Engineer: The target is a DUF3848 domain-containing protein from Bacteria. The binder is an 85-residue minibinder.
Target sequence: MKRKEHSEKERELLKKVRTEYEMFRYRMLLCPAQEVYNSCRVICFYECLYEYFQYCEKINRDFINVSYKKEWVLAKLWEIYLENEYLKADTWDEIEYILNAYVKDFMDRQKPQEEER
Starting binder sequence: GKSDAELKAIILEAVEKNDPDSYDEVVDSGFSAKEIIKAATKILKKAPQEKRRAISDLIMVVMENSDDDVTSVIEEFLEALKAAQ

Co-folded model of the target and the binder:
Amino acid sequence: MKRKEHSEKERELLKKVRTEYEMFRYRMLLCPAQEVYNSCRVICFYECLYEYFQYCEKINRDFINVSYKKEWVLAKLWEIYLENEYLKADTWDEIEYILNAYVKDFMDRQKPQEEER
Amino acid sequence: GKSDAELKAIILEAVEKNDPDSYDEVVDSGFSAKEIIKAATKILKKAPQEKRRAISDLIMVVMENSDDDVTSVIEEFLEALKAAQ
């Protein structure tokens, strides 16, 4: 296991996640009250995700490996959540399911038509 | 010689127009994403409240169109935005 490189990837991911979350939060505070009220679902989702990233002791390694250099991780997870109508994303188990879906989506996109050489 | 003043003027014009096409013009200005974000931060610190959303919208467009790692300059922008609250 690569103990130091893994720690650096997780730190890089968490820094980008924090930056994305804070941009979302402080831009939302610049919106009119009606727009903020109408954004209740995405606000709650971002709050739950950010709490998970802040306090989860051991984030899934596969997720870290595919996401640590990506921008807009929270926004992509929101898109995946919307595509999975049966999830509430109010438990860490459901959040981890969404993270696994992110990994699967990333892996599927990396496999172009291999028969075309 | 007057590239700082030039960038400031371009950003202020885009913020005044406050529309997506004007932000794309800043992205295409020839200045780097880091230069644009740093200049926008200086403008934000002195901006009236009603301009702050437009400045943040510009930053979102710059981030979306940049391949560069702009994390450190975005952190500076966020600190300025928090202080302006």
How does the starting design sit?

Analyst: Everything here, the structures as well as the binding outcomes, is computed; nothing has been measured. In the model, the binder lays helices 4 and 5, with the loop between them, against the target's helical stretch from K15 to E35 and a loop holding E71 and W72. From helix 4, the binder's D57 forms a salt bridge with target R27, while M60 and M63 lie against target W72. From helix 5, I74, F77 and L78 cover target M23, L81 rests on target Y26, and K82 pairs with target E22. In the loop, D69 pairs with target K16. This design is the first reference, and a candidate replaces it only if its predicted binding is better.

Engineer: Start with I74 on helix 5. How does the I74→M candidate stack up against the reference on binding?

Analyst: Behind it, by prediction, so the reference stays. I74 touches target T19 and M23. The model doesn't place the candidate reliably, so M74's own contacts can't be read. One inference is that the longer methionine is hard to fit where the neighboring L78 already covers the same two target residues.

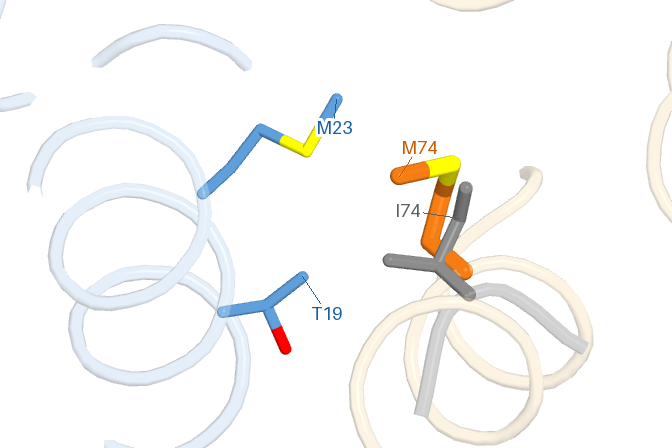
I74→M, with the old side chain in gray, the new one in orange and target residues T19 and M23 in blue. These views use one predicted model apiece and draw its polar contacts as dashes; only those that persist from model to model count as bonds in the text.

Engineer: Next, a pair: R53→N/L78→G. Estimate whether it improves, impairs or maintains binding.

Analyst: It likely impairs binding, and by a large margin. R53 lies against target L30, though near the like charge of target R27, and L78 covers target T19, E22 and M23. Asparagine is shorter and glycine has no side chain, so lost contact area is a plausible cause. The pose is unreliable, and the pair doesn't show which substitution does the harm.

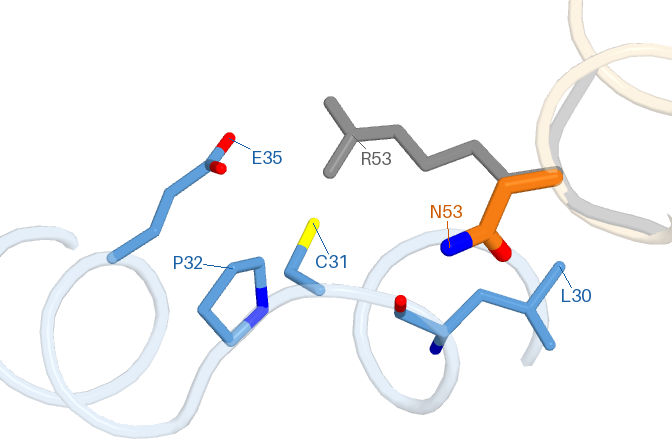
R53→N laid onto the earlier design's pose, with target residues L30, C31, P32 and E35.

Engineer: Would D57→Q/L81→V be a step backward for this binder?

Analyst: Yes, binding is predicted to worsen. D57 holds a salt bridge with target R27, and L81 rests on target Y26. Glutamine carries no charge, so it can't keep that salt bridge, and valine is smaller than leucine. Either change could contribute, but they are tested together and the modelled pose is too uncertain to separate them.

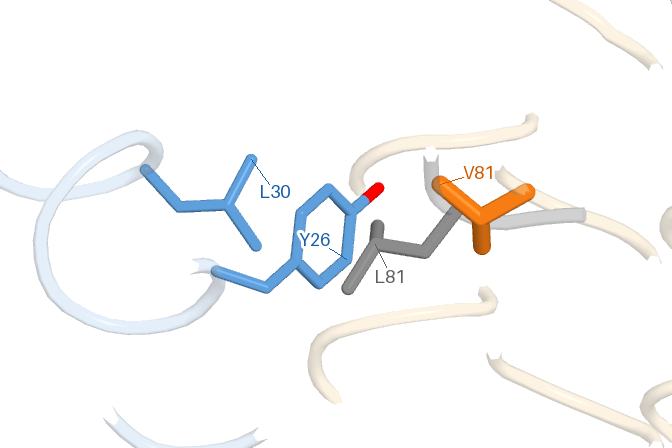
L81→V, with target residues Y26 and L30.

Engineer: Now K82→D, alone. Is this candidate a weaker or stronger partner for the target?

Analyst: Weaker, it appears from the predictions. K82 forms a salt bridge with target E22 and lies along target Y26. Aspartate reverses the charge, so the likely reason is that attraction to E22 becomes repulsion. The new contacts aren't dependable, but as a single substitution, the loss belongs to K82→D. The reference is unchanged.

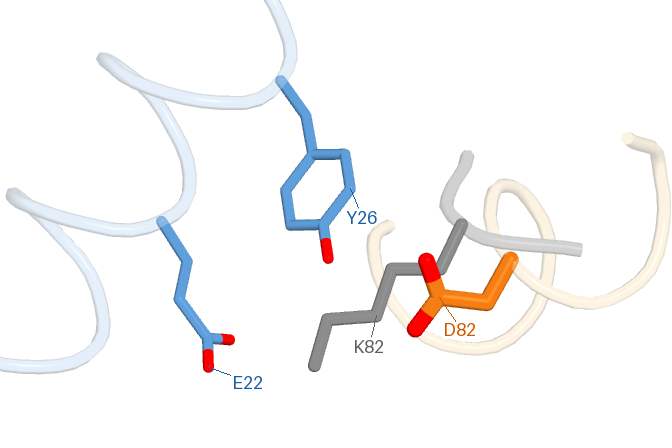
K82→D laid onto the earlier design's pose, with target residues E22 and Y26.

Engineer: I'm curious whether R52→Y/F77→A leaves the target bound more firmly than the reference does.

Analyst: No, about as firmly, by prediction. Y52 keeps the contact R52 has with target L30. A77 loses F77's contact with target M23, and L78 also lets go of target T19. The contacts don't explain why these losses cost so little; a benefit from Y52 could be hiding a cost from A77. Without a gain, neither substitution is carried forward.

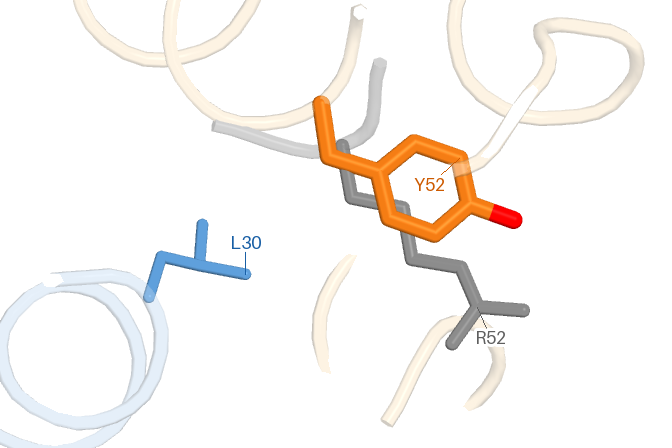
R52→Y, with target residue L30.

Engineer: Explain what M60→F/E64→G does to the binding of the binder.

Analyst: It is predicted to impair binding. M60 touches target M23, R27 and W72, and E64 also lies against W72. Phenylalanine is rigid where methionine is flexible, and glycine removes a side chain altogether, so a poorer fit around W72 is a reasonable guess. The pose is uncertain, and the two effects can't be separated.

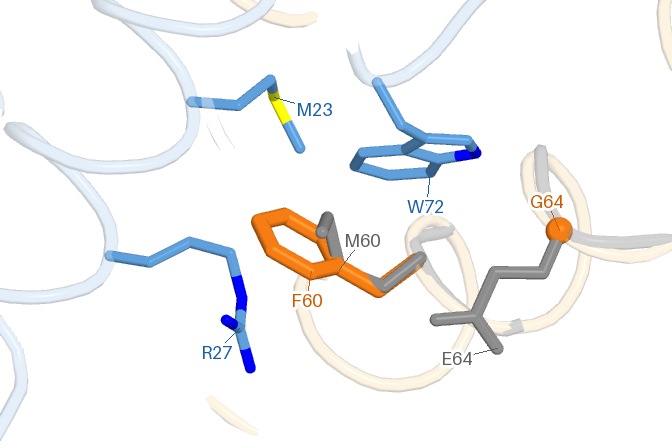
M60→F and E64→G laid onto the earlier design's pose, with target residues M23, R27 and W72.

Engineer: How does L78→A/A84→V compare with the reference on binding?

Analyst: Well ahead of it, by prediction, so both substitutions carry forward into a new reference. A78 keeps only slight contact with target T19 and M23, and V84, like A84, has no steady target contact. The gains are elsewhere: L81 now reaches target M23 and R27, and Q85's side chain hydrogen-bonds to the backbone of target Y26. There are losses too: R53 leaves target L30, M60 leaves M23, and D69 loses its salt bridge with K16. Perhaps the smaller A78 lets helix 5 settle differently, but the pair doesn't isolate it from A84→V.

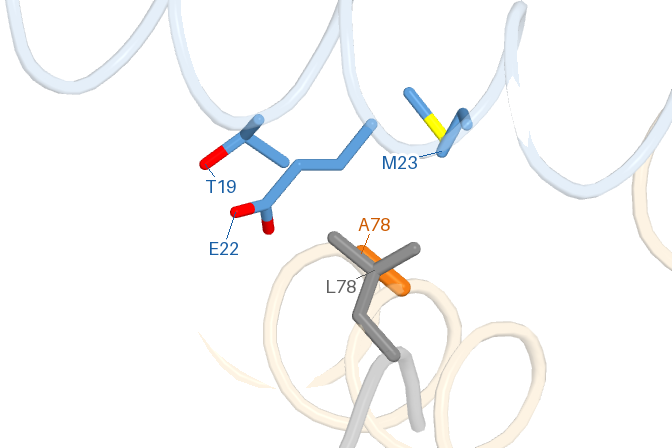
L78→A, with target residues T19, E22 and M23.

Engineer: On this new reference, estimate whether F77→R improves, impairs or maintains binding.

Analyst: It likely impairs binding, and severely. F77 lies on target M23. Arginine swaps an aromatic, uncharged side chain for a positively charged one, a likely poor match for M23, with target R27 also nearby. R77's actual placement is unclear, but the substitution is tested alone, so the predicted loss is its own.

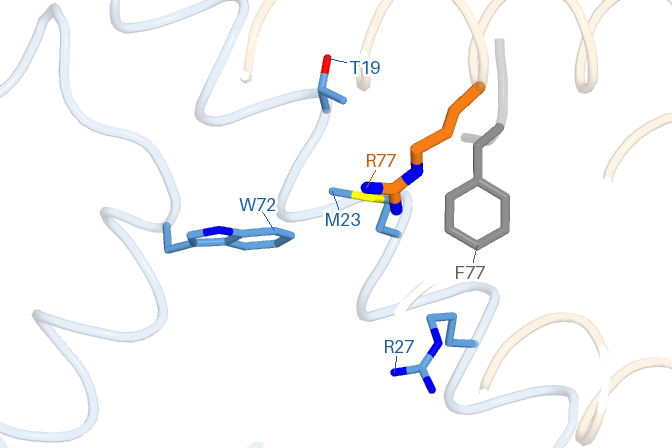
F77→R laid onto the earlier design's pose, with target residues T19, M23, R27 and W72.

Engineer: Would F77→W/E79→H be a step backward, then?

Analyst: Yes, a large one, by prediction. Tryptophan stays aromatic but is bulkier than phenylalanine, so it may not fit the space over target M23. E79 sits near the like charge of target E22, and histidine removes that negative charge. Whatever relief this might offer doesn't rescue the candidate. The pose is unreliable, and the blame can't be divided. The reference stands.

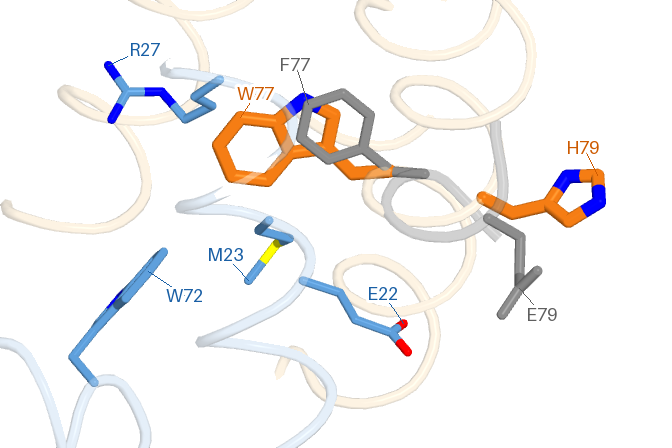
F77→W and E79→H, with target residues E22, M23, R27 and W72.

Engineer: Let's return to I74→M, now on the L78→A/A84→V background. Is it a weaker or stronger partner for the target?

Analyst: Stronger, it appears from the predictions, and it becomes the new reference. I74 touches only target M23 here, whereas M74 reaches M23, E71 and W72. K82 also regains its salt bridge with target E22, although D69 now sits near the like charge of E71. The same substitution is predicted to hurt the starting design. A plausible reading is that the smaller A78 leaves room for the longer methionine.

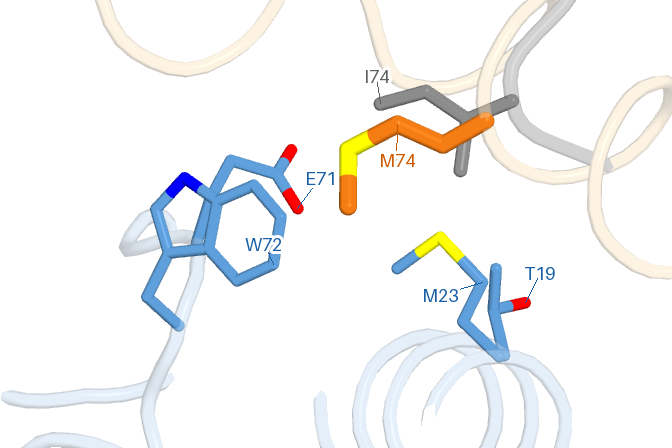
I74→M, with target residues T19, M23, E71 and W72.

Engineer: I'd like your view on whether V27→A/T71→G holds the target more firmly than the reference does.

Analyst: No, just about as firmly, by prediction. V27, on helix 2, has no steady target contact before or after the change. T71 hydrogen-bonds to target E71, and G71, with no side chain, keeps only a slight contact there. That hydrogen bond may therefore contribute little, though the pairing leaves some doubt. Neither substitution is kept.

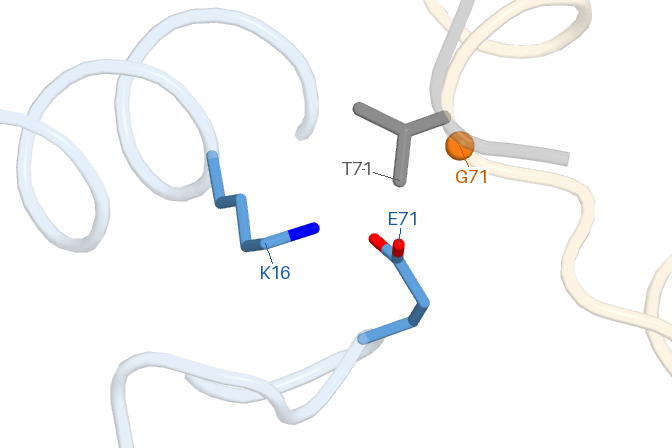
T71→G, with target residues K16 and E71.

Engineer: Explain what R53→K/L81→I does to the binding of the binder.

Analyst: It leaves predicted binding roughly unchanged. R53 has a salt bridge with target E35 in this reference; K53 instead lies along target L30, C31 and P32. L81 touches target M23 and R27, while I81 shifts to Y26, R27 and L30. Both positions exchange one set of contacts for another, which may be why the result is level. The reference stays.

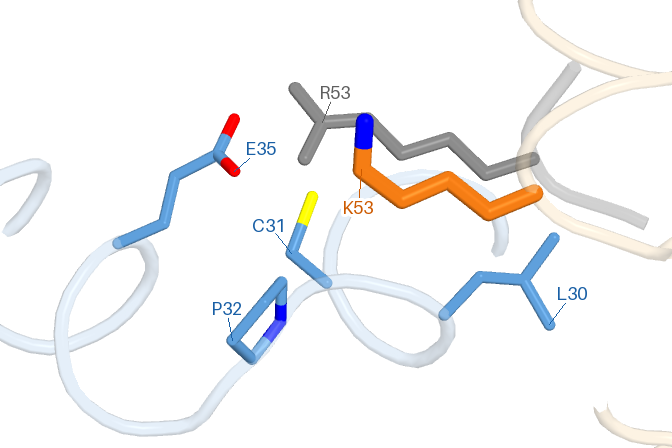
R53→K, with target residues L30, C31, P32 and E35.

Engineer: How does R53→K/D69→V stack up against the reference?

Analyst: Roughly level with it, by prediction. K53 again trades the salt bridge with target E35 for contact with L30, C31 and P32. V69 takes away a negative charge that sits near target E71, but then makes little contact there itself. E75 gains contact with target T19. Easing that repulsion might be expected to help, yet no overall gain appears.

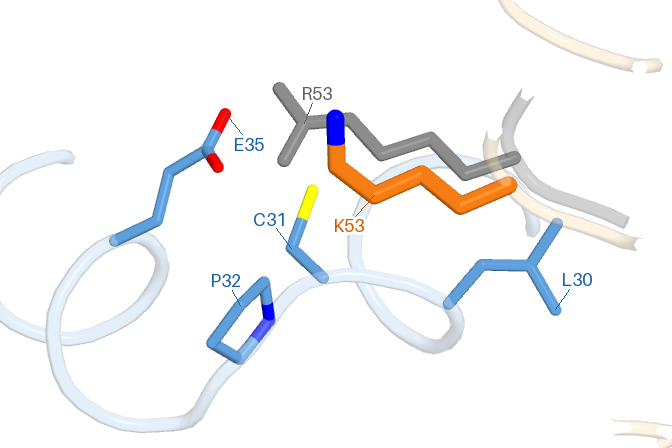
R53→K in the candidate that also carries D69→V, with target residues L30, C31, P32 and E35.

Engineer: Take V62→A on helix 4. Does it likely improve, impair or maintain binding?

Analyst: It likely maintains binding. Neither V62 nor A62 has a steady target contact, and no other contact is seen to change. The substitution trims a side chain away from the interface, which fits a level prediction. It isn't carried forward.

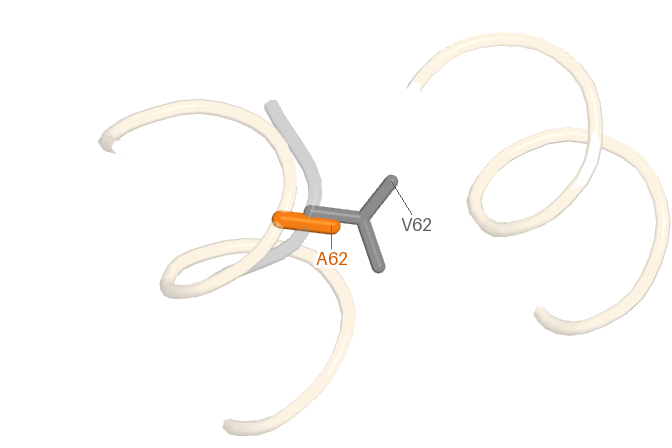
V62→A, with no target residue close enough to be drawn.

Engineer: Would R53→K by itself be a step backward for this binder?

Analyst: No, the prediction is more like standing still. With nothing else changed, K53 gives up the salt bridge with target E35 and lies along L30, C31 and P32. Lysine keeps the positive charge and a long chain, so the new contacts plausibly make up for the lost one. Arginine stays in the reference.

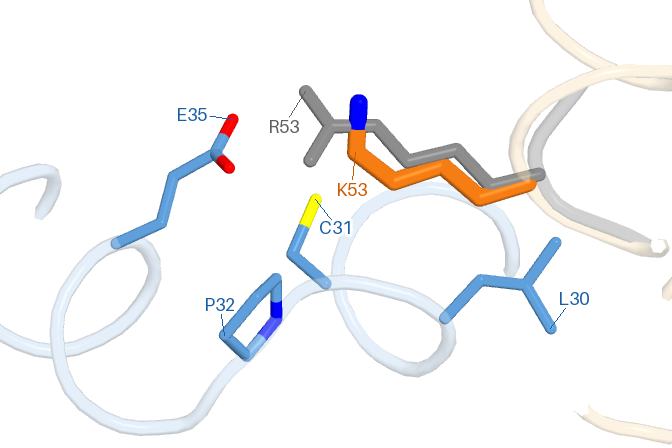
R53→K as a single substitution, with target residues L30, C31, P32 and E35.

Engineer: Add a helix 2 change: D24→Q/R53→K. Is that candidate a weaker or stronger partner?

Analyst: Apparently neither; predicted binding is about the same. Position 24 has no steady target contact as aspartate or as glutamine, so losing its charge has no visible effect at the interface. K53 makes the same exchange as before, leaving target E35 for L30, C31 and P32.

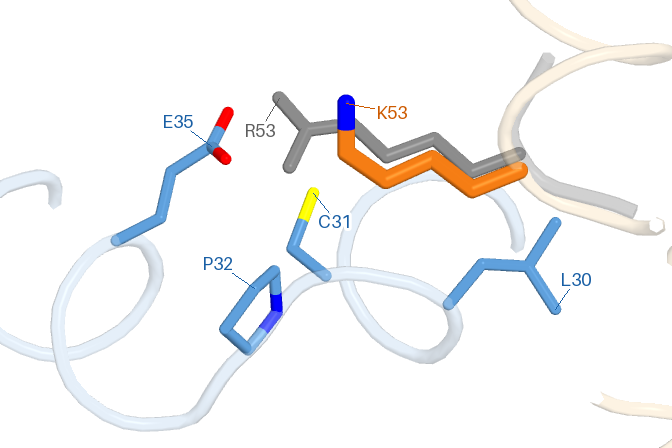
R53→K in the candidate that also carries D24→Q, with target residues L30, C31, P32 and E35.

Engineer: And S3→N/R53→K: does it leave the target bound more firmly?

Analyst: No, about as firmly, by prediction. Position 3, on helix 1, makes no steady target contact with either residue. This time K53 is modelled touching target L30, C31 and P32 while also keeping the salt bridge with E35. Even that fuller set of contacts brings no predicted gain, so the reference holds.

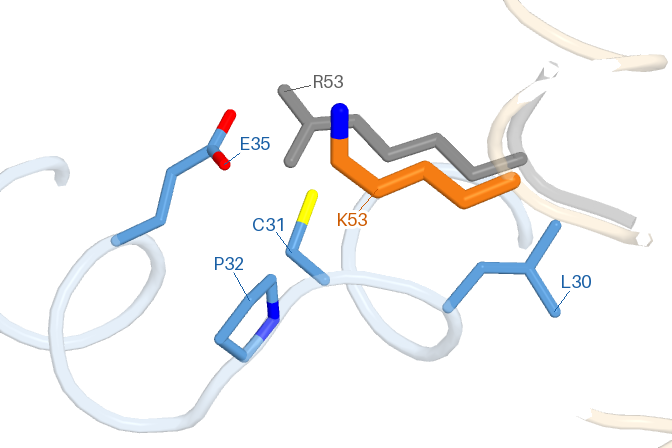
R53→K in the candidate that also carries S3→N, with target residues L30, C31, P32 and E35.

Engineer: Explain what E79→Q does to binding.

Analyst: It leaves predicted binding about where it was. E79 sits near the like charge of target E22. Glutamine removes that clash but has only slight contact with E22, and K82 loses its salt bridge with the same residue. The relief and the loss may cancel out. The reference is unchanged.

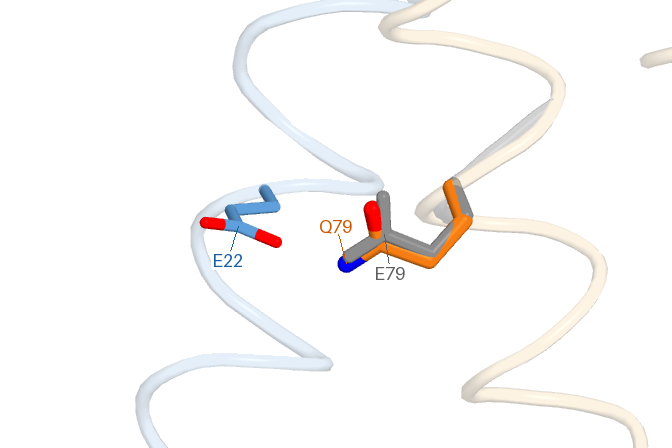
E79→Q, with target residue E22.

Engineer: How does F77→I/K82→R compare with the reference?

Analyst: Far behind it, by prediction. F77 touches target M23 and R27, whereas the smaller, non-aromatic I77 has only slight contact with M23. R82 keeps its positive charge and its place on target Y26, but loses the salt bridge with E22 and stays near the like charge of R18. Weaker contact at both positions plausibly adds up, though their shares can't be separated.

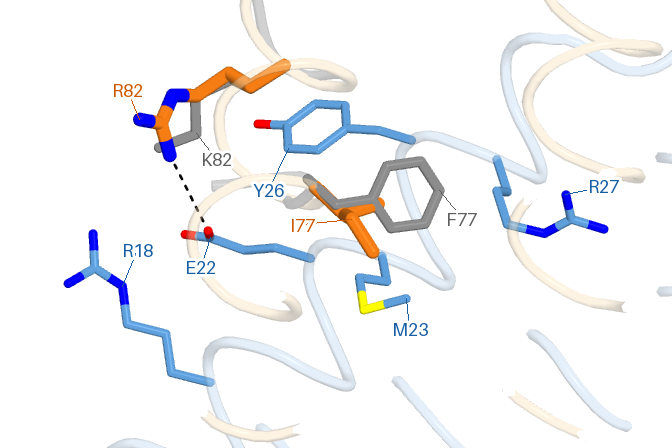
K82→R and F77→I, with target residues R18, E22, M23, Y26 and R27.

Engineer: Which design is the overall best, then?

Analyst: The reference carrying L78→A, A84→V and I74→M. It is predicted to bind far better than the starting design.
Final binder sequence: GKSDAELKAIILEAVEKNDPDSYDEVVDSGFSAKEIIKAATKILKKAPQEKRRAISDLIMVVMENSDDDVTSVMEEFAEALKAVQ

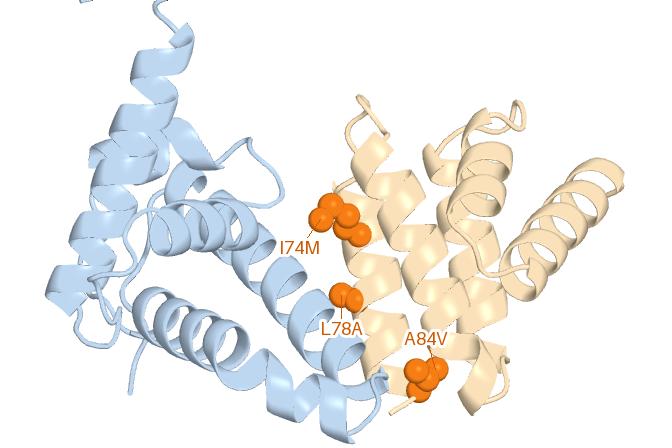
The whole final complex, with the target in pale blue, the binder in pale orange and the side chains that differ from the start as orange spheres.

Engineer: What does this target want from a binder?

Analyst: The predictions favor two neighboring helices that cover target M23, R27 and W72 with uncharged side chains and place charges opposite their partners at the edges.

At position 77, they favor phenylalanine over target M23 and R27. Arginine alone is predicted to be far worse, as are tryptophan and isoleucine, each tested with a second change. Alanine came out level in the starting design, but alongside R52→Y, so the need for phenylalanine may depend on context.

Positions 74 and 78 are best considered together. Methionine at 74 is favored once 78 is alanine and 84 is valine, where it reaches target M23, E71 and W72; it is disfavored in the starting design. Position 81 suits a medium-sized greasy side chain: leucine serves well and isoleucine looks tolerable, while the case against valine is clouded by D57→Q. Keeping methionine at 60 is the cautious choice, as phenylalanine was tried only with E64→G.

For charge, keep lysine at 82, facing target E22. Aspartate there is predicted to hurt, while arginine remains unresolved because it was tested with F77→I. Aspartate at 57, opposite target R27, is sensible to keep, though its loss was never tested alone. Position 53 accepts arginine or lysine equally well.

Avoid a positive charge at 77 or a negative one at 82. Don't expect much from changes at positions 3, 24, 27 and 62, which lie away from the interface. And retest a rejected substitution when its neighbors change, as I74→M shows.